The target is a STAS/SEC14 domain-containing protein from Rhodobacterales.

Target sequence: MLKSASIEQTPTTRPDVFAFRIHGQVTQPDMEALGAYMNEVFDRFDKVSMLLIFDGYEGSETGASSGWESIKSRVRSPAKLDRYAHLGASKATERMVGALGAMLPVEAKGFDRADEDAAWAFVGARPA

Starting minibinder sequence: MSRRELERRIDEALDEFARRAREVAEETMEEVGDPDDKRDVELAYDIFLEVGPRAVAWAVENQ

Computed backbone of the complex, before any changes:
């Protein structure tokens, strides 16, 4: 189970669906923890769906991402990212995520904060 | 396809994915005026860059 200062995993009713609540300020250690956790997940599962819940998010630390060469160097076995959802992010963010998802065989979708049940249904799970 | 050729194609696809994703994020950032929305966009881009590469590799293998 992932738990960091700003990113906390929400257990789900499905073993291959991973949900995270994002709050406060996201730091570089938070992003590195998420990346490492999901790399272990992708090593274990052929197909994964994800839900990101933005709840009280206050921004990211500058330079929070690991940089592309570091990320690329850690890519291992292929894994299917099936459904990828955001709950409670801005409209611009939702459009961008849709465009990024369209580059891949991923179903990416954003949900307004009031539509939490639909977001869970979209990823095929419920909070456990 | 040989394993070496598959790895080469994945490597190329990963770099293309990163280039295209950065372009989309930069275009989105230019459209957004609100600093809070810019921070949302940046976080979402960073997360997608962390998790999307496995899907890139999957797409190449399953073509």
């Amino acid at each position: 189970m992932l738990k960091s200062a700003s990113i906390e995993q929400t257990p789900t009713t499905r073993p291959d669906v991973f949900a995270f609540r994002i709050h406060g300020q996201v730091t570089q250690p938070d992003m590195e923890a998420l990346g490492a956790y999901m790399n272990e997940v992708f090593d274990r599962f052929d197909k994964v769906s994800m839900l990101l819940i933005f709840d009280g998010y206050e921004g990211s630390e500058t330079g929070a991402s690991s940089g592309w060469e570091s990320i690329k160097s850690r890519v291992r076995s292929p894994a299917k990212l099936d459904r990828y959802a955001h709950l409670g992010a801005s409209k611009a963010t939702e459009r961008m995520v849709g465009a990024l998802g369209a580059m891949l065989p991923v179903e990416a979708k954003g949900f307004d904060r009031a539509d939490e049940d639909a977001a869970w249904a979209f990823v095929g799970a419920r909070p456990a | 396809m040989s394993r070496r050729e598959l790895e080469r194609r994945i490597d190329e696809a990963l770099d293309e994915f990163a280039r295209r994703a950065r372009e989309v994020a930069e275009e989105t950032m230019e459209e957004v005026g609100d600093p809070d929305d810019k921070r949302d966009v940046e976080l979402a881009y960073d997360i997608f860059l962390e998790v999307g590469p496995r899907a890139v590799a999957w797409a190449v293998e399953n073509q």

All structures and binding effects described here were computed, and none was measured.

## Candidate 1: positions 50 and 54

Substituting glycine for both Glu50 and Arg54 in the binder's second helix greatly reduced predicted affinity. In the starting design, the first reference, Glu50 formed a salt bridge with target Arg74, while Arg54 paired with target Asp43 and hydrogen-bonded to Asn39. The candidate could not be placed reliably on the target. Removing both side chains probably cost helix stability as well as contacts.

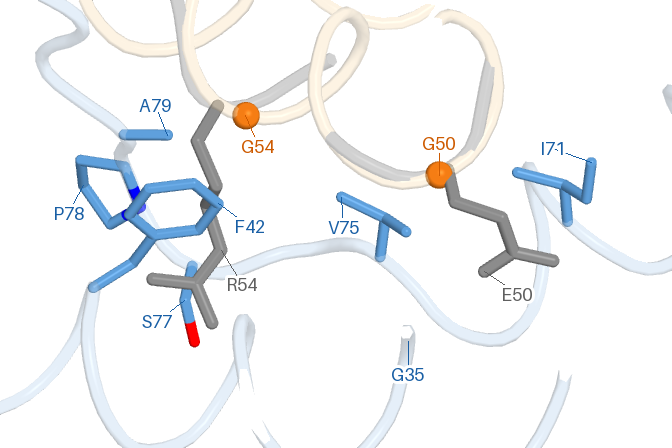
Glycine in place of Glu50 and Arg54 near target Phe42, Ile71 and Ala79, with old side chains gray, new ones orange and target residues blue. These views use one predicted model apiece and draw its polar contacts as dashes; the description keeps to bonds found in a majority of the models.

## Candidate 2: positions 45 and 53

The binder received arginine in place of Tyr45 and glycine in place of Pro53. Modelled binding was impaired. Arg45 kept the tyrosine's contact with target Met96. The proline ring had rested against target Trp68 and Val75, whereas glycine only grazed Val75, so lost nonpolar contact was a plausible cause.

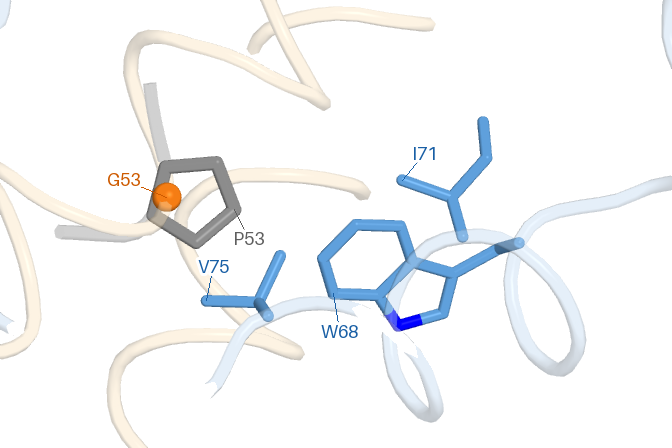
Glycine in place of Pro53, with target Trp68, Ile71 and Val75.

## Candidate 3: positions 50 and 59

With methionine in place of Glu50 and arginine in place of Ala59, predicted binding moved upward. Met50 gave up the salt bridge to target Arg74 but lay against Met31, Leu34 and Gly35, a nonpolar patch suited to its flexible, uncharged chain. Arg59 kept contact with target Pro105 and added a hydrogen bond to the Met103 backbone. Either could have helped, and both were carried into the new reference.

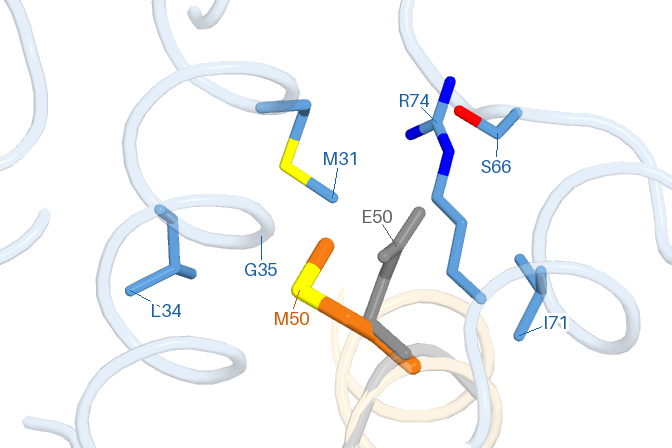
Methionine in place of Glu50, with target Met31, Leu34, Gly35 and Arg74.

## Candidate 4: positions 46, 55 and 57

Valine in place of Asp46, asparagine in place of Ala55 and glutamate in place of Ala57 together reduced predicted affinity. Val46 lost a hydrogen bond to target Ser65, and Glu57 left target Pro78 for Val75 and Arg76. Asn55 gained hydrogen bonds to the target backbone at Leu81 and Pro105, but binder Arg54 lost its salt bridge. The new bonds apparently did not repay the losses.

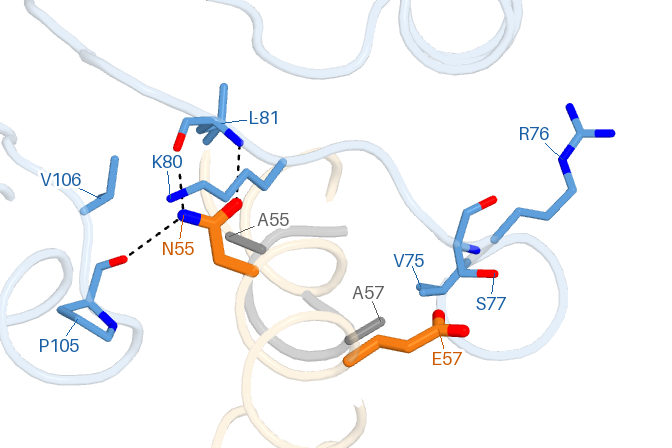
Asparagine in place of Ala55 and glutamate in place of Ala57, with target Val75, Arg76, Leu81 and Pro105.

## Candidate 5: positions 18 and 57

The changes were arginine in place of Ala18 and valine in place of Ala57. A large impairment of binding was predicted. The alanines had sat against target Trp68 and Pro78, respectively. Arg18 reached target Ser66 and Ile71 instead, and Val57 held no lasting contact. The first helix also lost links to target Trp68, Lys72 and Val75, suggesting that the long arginine displaced it.

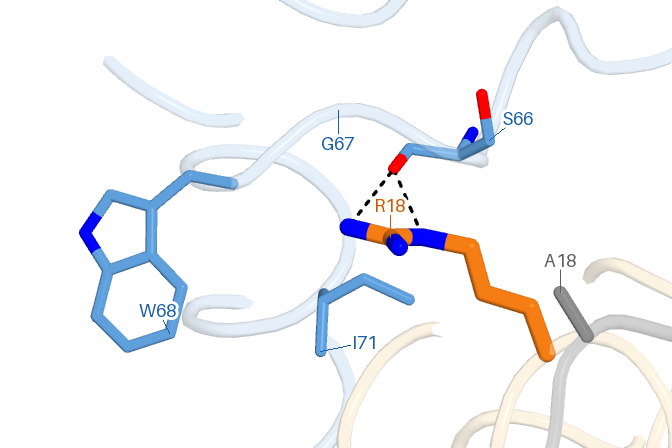
Arginine in place of Ala18 near target Ser66, Trp68 and Ile71, with the old binder laid onto the new pose.

## Candidate 6: positions 15 and 25

In the model, tyrosine in place of both Asp15 and Ala25 moved binding neither up nor down. Tyr15 gave up a hydrogen bond to target Trp68 and a salt bridge to Lys72, but also removed a negative charge from beside target Glu69. Tyr25 made fuller contact with target Met96. These effects may have cancelled, and the reference stood.

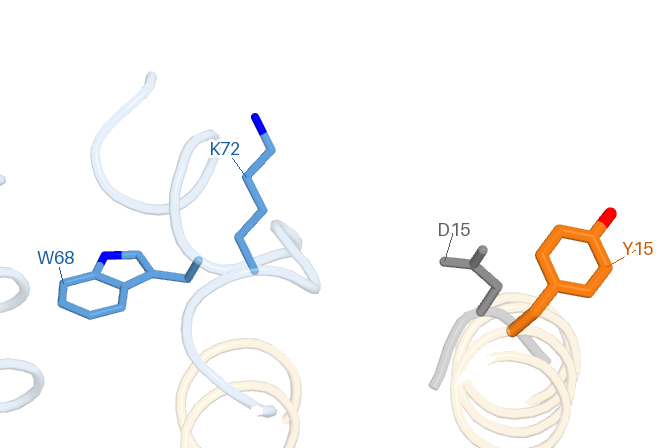
Tyrosine in place of Asp15, with target Trp68 and Lys72.

## Candidate 7: positions 44 and 53

Tyrosine in place of Ala44, with methionine in place of Pro53, sharply reduced predicted affinity. Met53 retained the proline's partners, target Trp68 and Val75. Ala44 had been loosely surrounded by target side chains, and the tyrosine pressed against His86, Thr93 and Met96 among them. Neighbouring binder Asp40 lost target Phe54, so the ring may have been too large for the space.

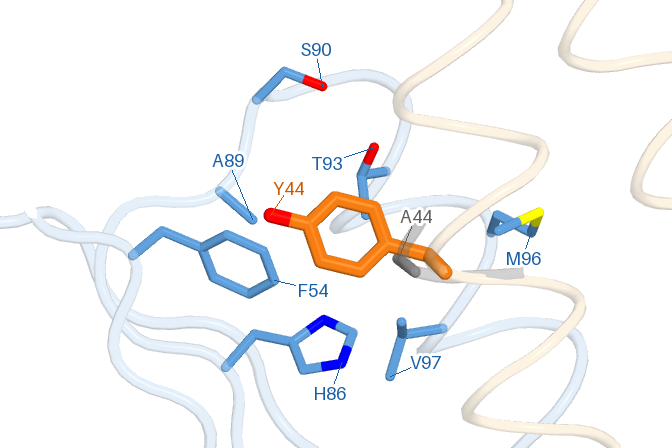
Tyrosine in place of Ala44, with target Phe54, His86, Thr93 and Met96.

## Candidate 8: positions 21 and 43

The binder was given glutamine in place of Ala21 and isoleucine in place of Leu43. Computed binding was severely impaired, and no dependable complex emerged. Ala21 had lain near target Leu100 and Met103, an unpromising setting for a larger polar group. Leu43 had nestled among target Ile22, Met31, Phe54 and Tyr57, where isoleucine's branch close to the backbone might fit poorly.

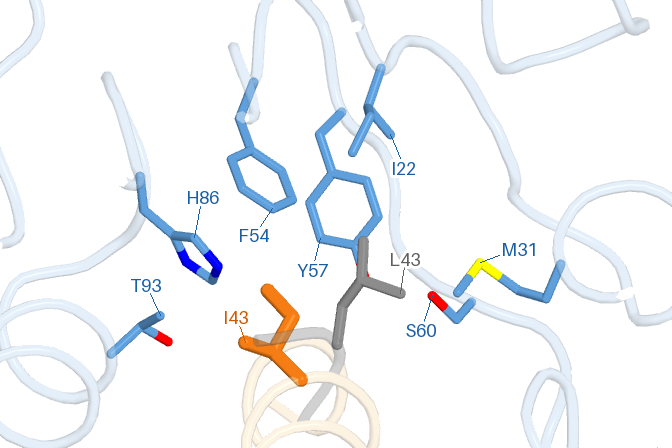
Isoleucine in place of Leu43, with target Ile22, Met31, Phe54 and Tyr57.

## Candidate 9: positions 17, 41 and 59

With leucine in place of Phe17, isoleucine in place of Val41 and tyrosine in place of Arg59, predicted binding fell steeply. Leu17 scarcely reached target Met103 and Leu104, which the ring had covered. Ile41 kept target Met96 but lost Ala92 and Thr93, and Tyr59 lost the hydrogen bond to the target's Met103 backbone. Each site gave something up, so no single cause stood out.

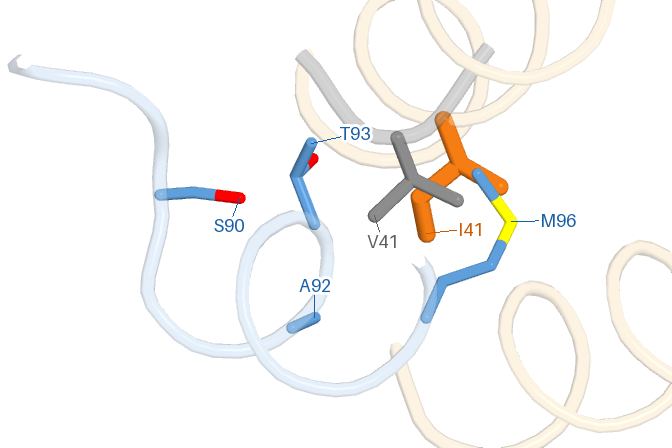
Isoleucine in place of Val41, with target Ala92, Thr93 and Met96.

## Candidate 10: positions 14 and 17

Glutamine in place of Leu14, with tyrosine in place of Phe17, greatly reduced predicted affinity and left the binder's placement uncertain. Leu14 had lain against target Trp68, Lys72 and Val75, and Phe17 against Met103 and Leu104. Both changes brought polar groups to a largely nonpolar surface, where shedding their bound water would probably be costly.

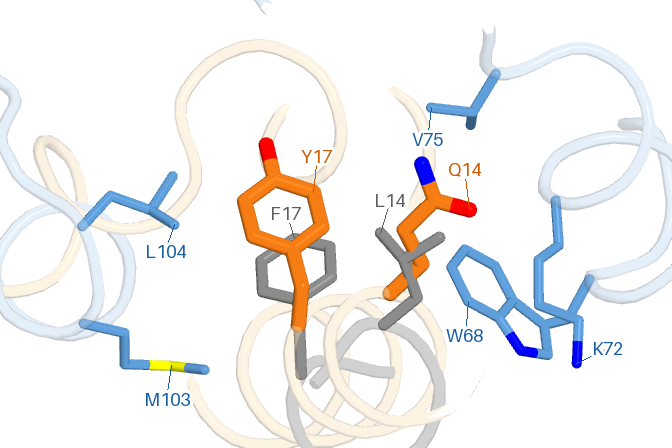
Glutamine in place of Leu14 and tyrosine in place of Phe17 near target Trp68 and Met103, with the candidate laid onto the reference pose.

## Candidate 11: positions 39 and 52

The changes were lysine in place of Arg39 and tyrosine in place of Gly52. The model predicted a large impairment. Lys39 stayed beside target Gly59 and gained hydrogen bonds involving Tyr57 and Glu58. Tyr52, like the glycine, only brushed target Leu104. Binder Asp40 lost target Phe54 and Ala89, but the contacts did not explain so large a fall.

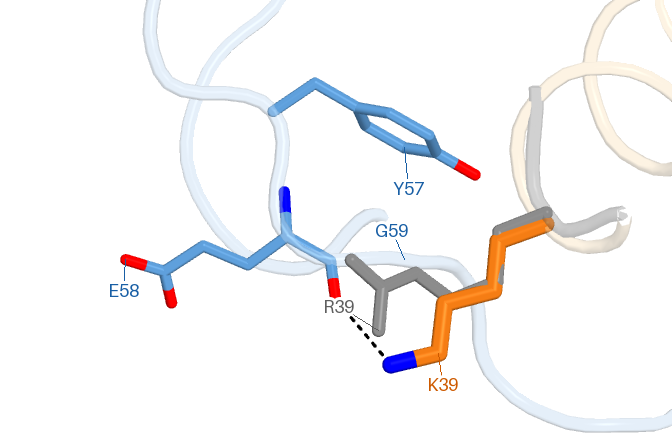
Lysine in place of Arg39, with target Tyr57, Glu58 and Gly59.

## Candidate 12: positions 17 and 20

After valine was put in place of Phe17 and glutamine in place of Arg20, modelled binding moved downward. Gln20 still met target Met103, but Val17 fell short of firm contact with Met103 and Leu104. Every candidate lacking Phe17 had fared worse, suggesting a preference for a large, wholly nonpolar ring, although that change never came alone.

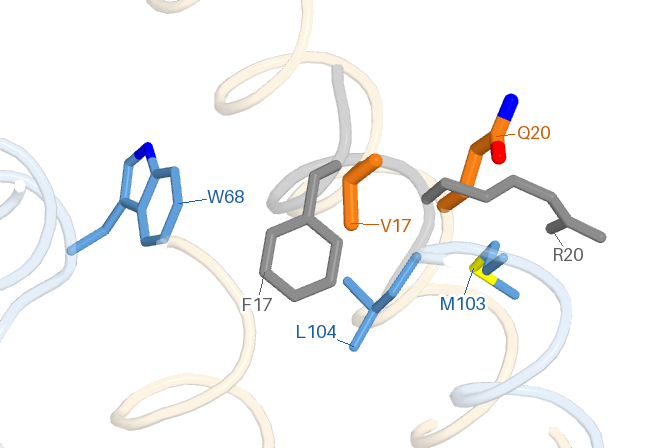
Valine in place of Phe17 and glutamine in place of Arg20, with target Met103 and Leu104.

## Candidate 13: positions 24 and 54

Isoleucine in place of Val24, with histidine in place of Arg54, enhanced predicted affinity. The valine had touched only target Leu100, while the larger isoleucine also reached Ala99 and Met103. His54 kept the hydrogen bonds to target Asn39 and Ala79 and the contact with Phe42. It lost the salt bridge to target Asp43 but eased the like-charge encounter with Arg76. This candidate became the reference.

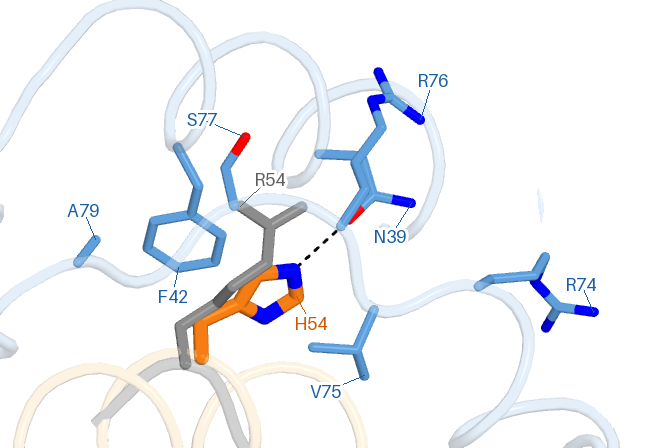
Histidine in place of Arg54, with target Asn39, Phe42, Arg76 and Ala79.

## Candidate 14: positions 43 and 61

The binder took phenylalanine in place of Leu43 and lysine in place of Glu61. Predicted binding was impaired. Lys61 remained against target Pro78. Phe43 kept the leucine's partners and added target Val26 and Ser60, yet binder Ile24 slipped away from target Ala99 and Leu100. The ring may have shifted the binder, trading a good fit elsewhere for more local contact.

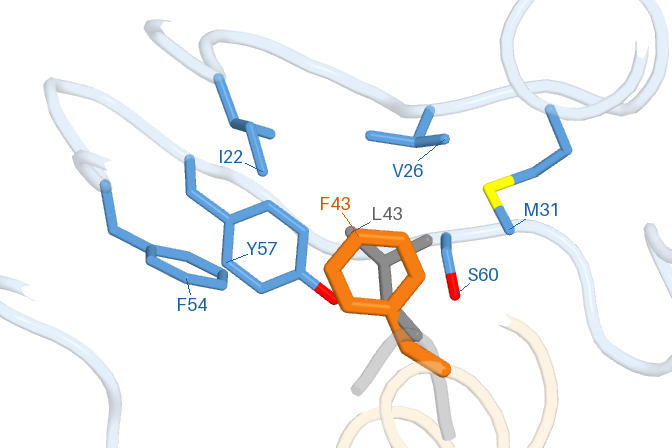
Phenylalanine in place of Leu43, with target Ile22, Val26, Phe54 and Ser60.

## Candidate 15: positions 40 and 54

With glutamate in place of Asp40 and arginine in place of His54, computed binding stayed level. The longer Glu40 added side-chain hydrogen bonds to target Ser90 and Thr93, and Arg54 recovered the salt bridge to target Asp43. Binder Val41, however, lost its hydrogen bond to Thr93, and binder Leu43 lost target Phe54, perhaps offsetting the gains. Neither change was kept.

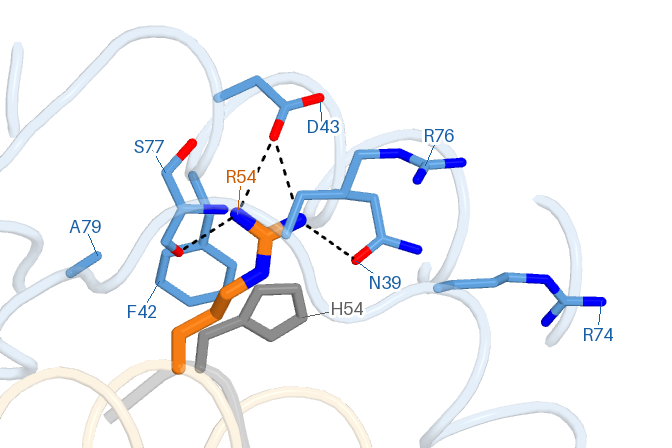
Arginine in place of His54, with target Asn39, Phe42 and Asp43.

## Candidate 16: positions 46 and 54

Asparagine in place of Asp46, with arginine in place of His54, was neutral for predicted affinity and was not adopted. Asn46 preserved the hydrogen bond to target Ser65, suggesting that charge was unnecessary there. Arg54 again paired with target Asp43 while lying near Arg76. These two neutral returns to arginine hinted that Ile24 drove the gain in candidate 13, without isolating it.

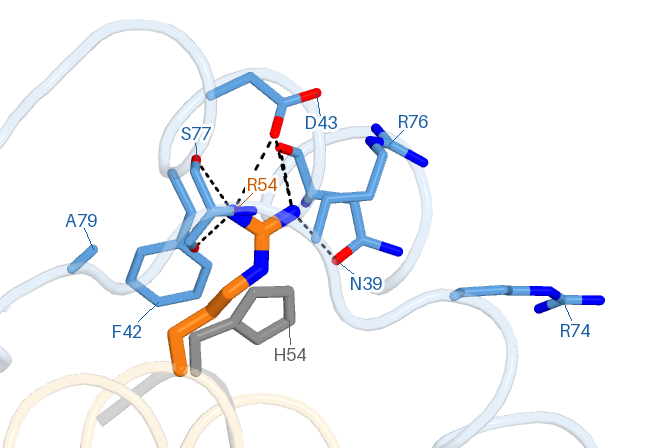
Arginine in place of His54, with target Asp43, Arg76 and Ser77.

## Candidate 17: positions 18 and 45

The changes were glycine in place of Ala18 and leucine in place of Tyr45. Modelled binding was impaired. Gly18 retained only faint contact with target Trp68, as did Leu45 with target Met96, and binder Leu14 and Asp15 also lost hold of Trp68. Both smaller residues probably left nonpolar target surface less well covered.

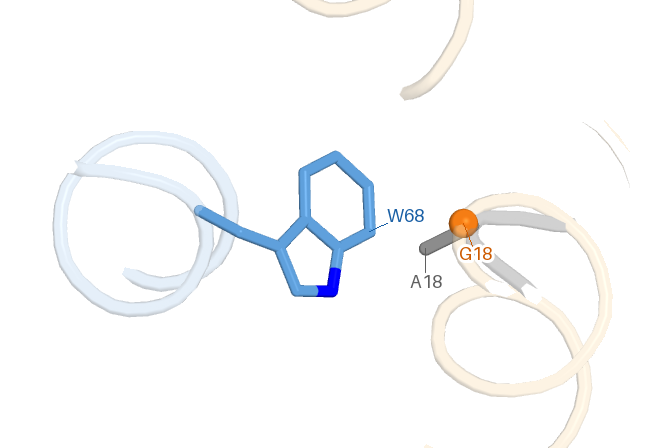
Glycine in place of Ala18, with target Trp68.

## Candidate 18: positions 25, 40 and 52

With histidine in place of Ala25, glutamate in place of Asp40 and alanine in place of Gly52, predicted binding rose. Glu40 again hydrogen-bonded to target Ser90 and Thr93 and reached Tyr57. His25 and Ala52, like their predecessors, only skimmed target Met96 and Leu104, respectively, though alanine may have steadied the helix. Since Glu40 had brought no net gain in candidate 15, credit belonged to the combination, which became the reference.

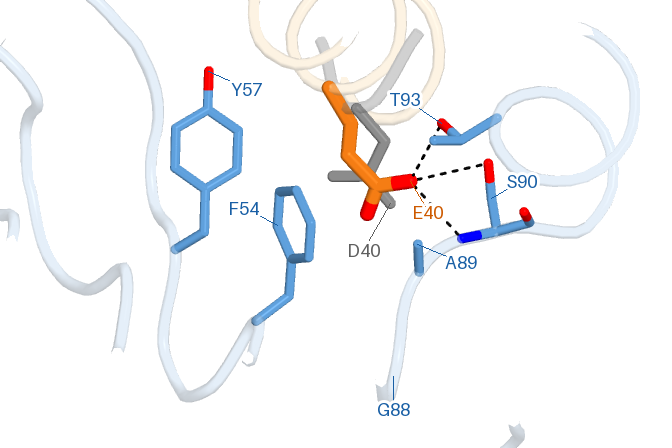
Glutamate in place of Asp40, with target Tyr57, Ser90 and Thr93.

## Candidate 19: positions 52 and 61

Glutamine in place of Ala52, with leucine in place of Glu61, left predicted affinity about the same. Gln52 stayed at the fringe of target Leu104, and Leu61 met target Pro78 as the glutamate had. Neither found a new partner, which may explain the tolerance, and the reference was retained.

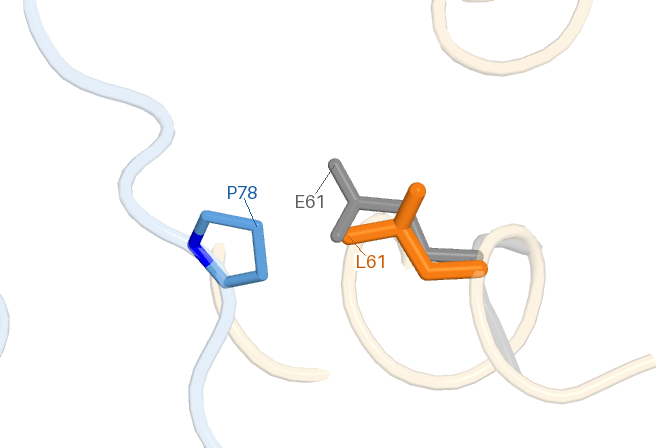
Leucine in place of Glu61, with target Pro78.

## What the target wants

Candidate 18 was the best design overall, with a confidently modelled interface and far stronger predicted binding than the start. It carried the changes Ile24, His25, Glu40, Met50, Ala52, His54 and Arg59.

Final sequence: MSRRELERRIDEALDEFARRAREIHEETMEEVGDPDDKREVELAYDIFLMVAPHAVAWRVENQ

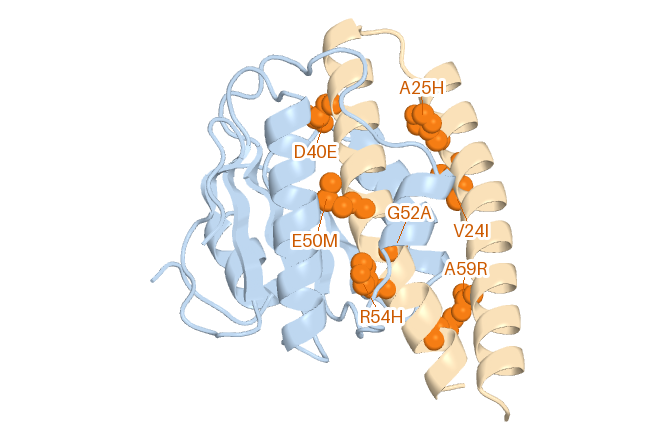
The final complex, with the target pale blue, the binder pale orange and side chains that differ from the start as orange spheres.

The predictions favored a nonpolar core on the binder's second helix: leucine at 43 near target Ile22 and Tyr57, methionine at 50 against Leu34, and proline at 53 against Trp68 and Val75. Binder Ile47, Phe48, Val51 and Trp58 also made broad contact but were never varied. On the first helix, leucine at 14 and alanine at 18 suited target Trp68, while phenylalanine at 17 and isoleucine at 24 covered the patch around Met103. Binder Val41 and Tyr45 covered target Met96.

Around that core, the predictions favored well-placed hydrogen bonders: glutamate at 40 for target Ser90 and Thr93, aspartate or asparagine at 46 for Ser65, histidine or arginine at 54 for Asn39, and arginine at 59 for the Met103 backbone.

Because changes always came in groups, the cautions remained inferences. The predictions disfavored glycine at helical contact positions, larger residues in place of the binder's alanines at 18, 21, 44 and 57, tyrosine at 52, smaller or more polar residues at 17, and a reshaped side chain at 43.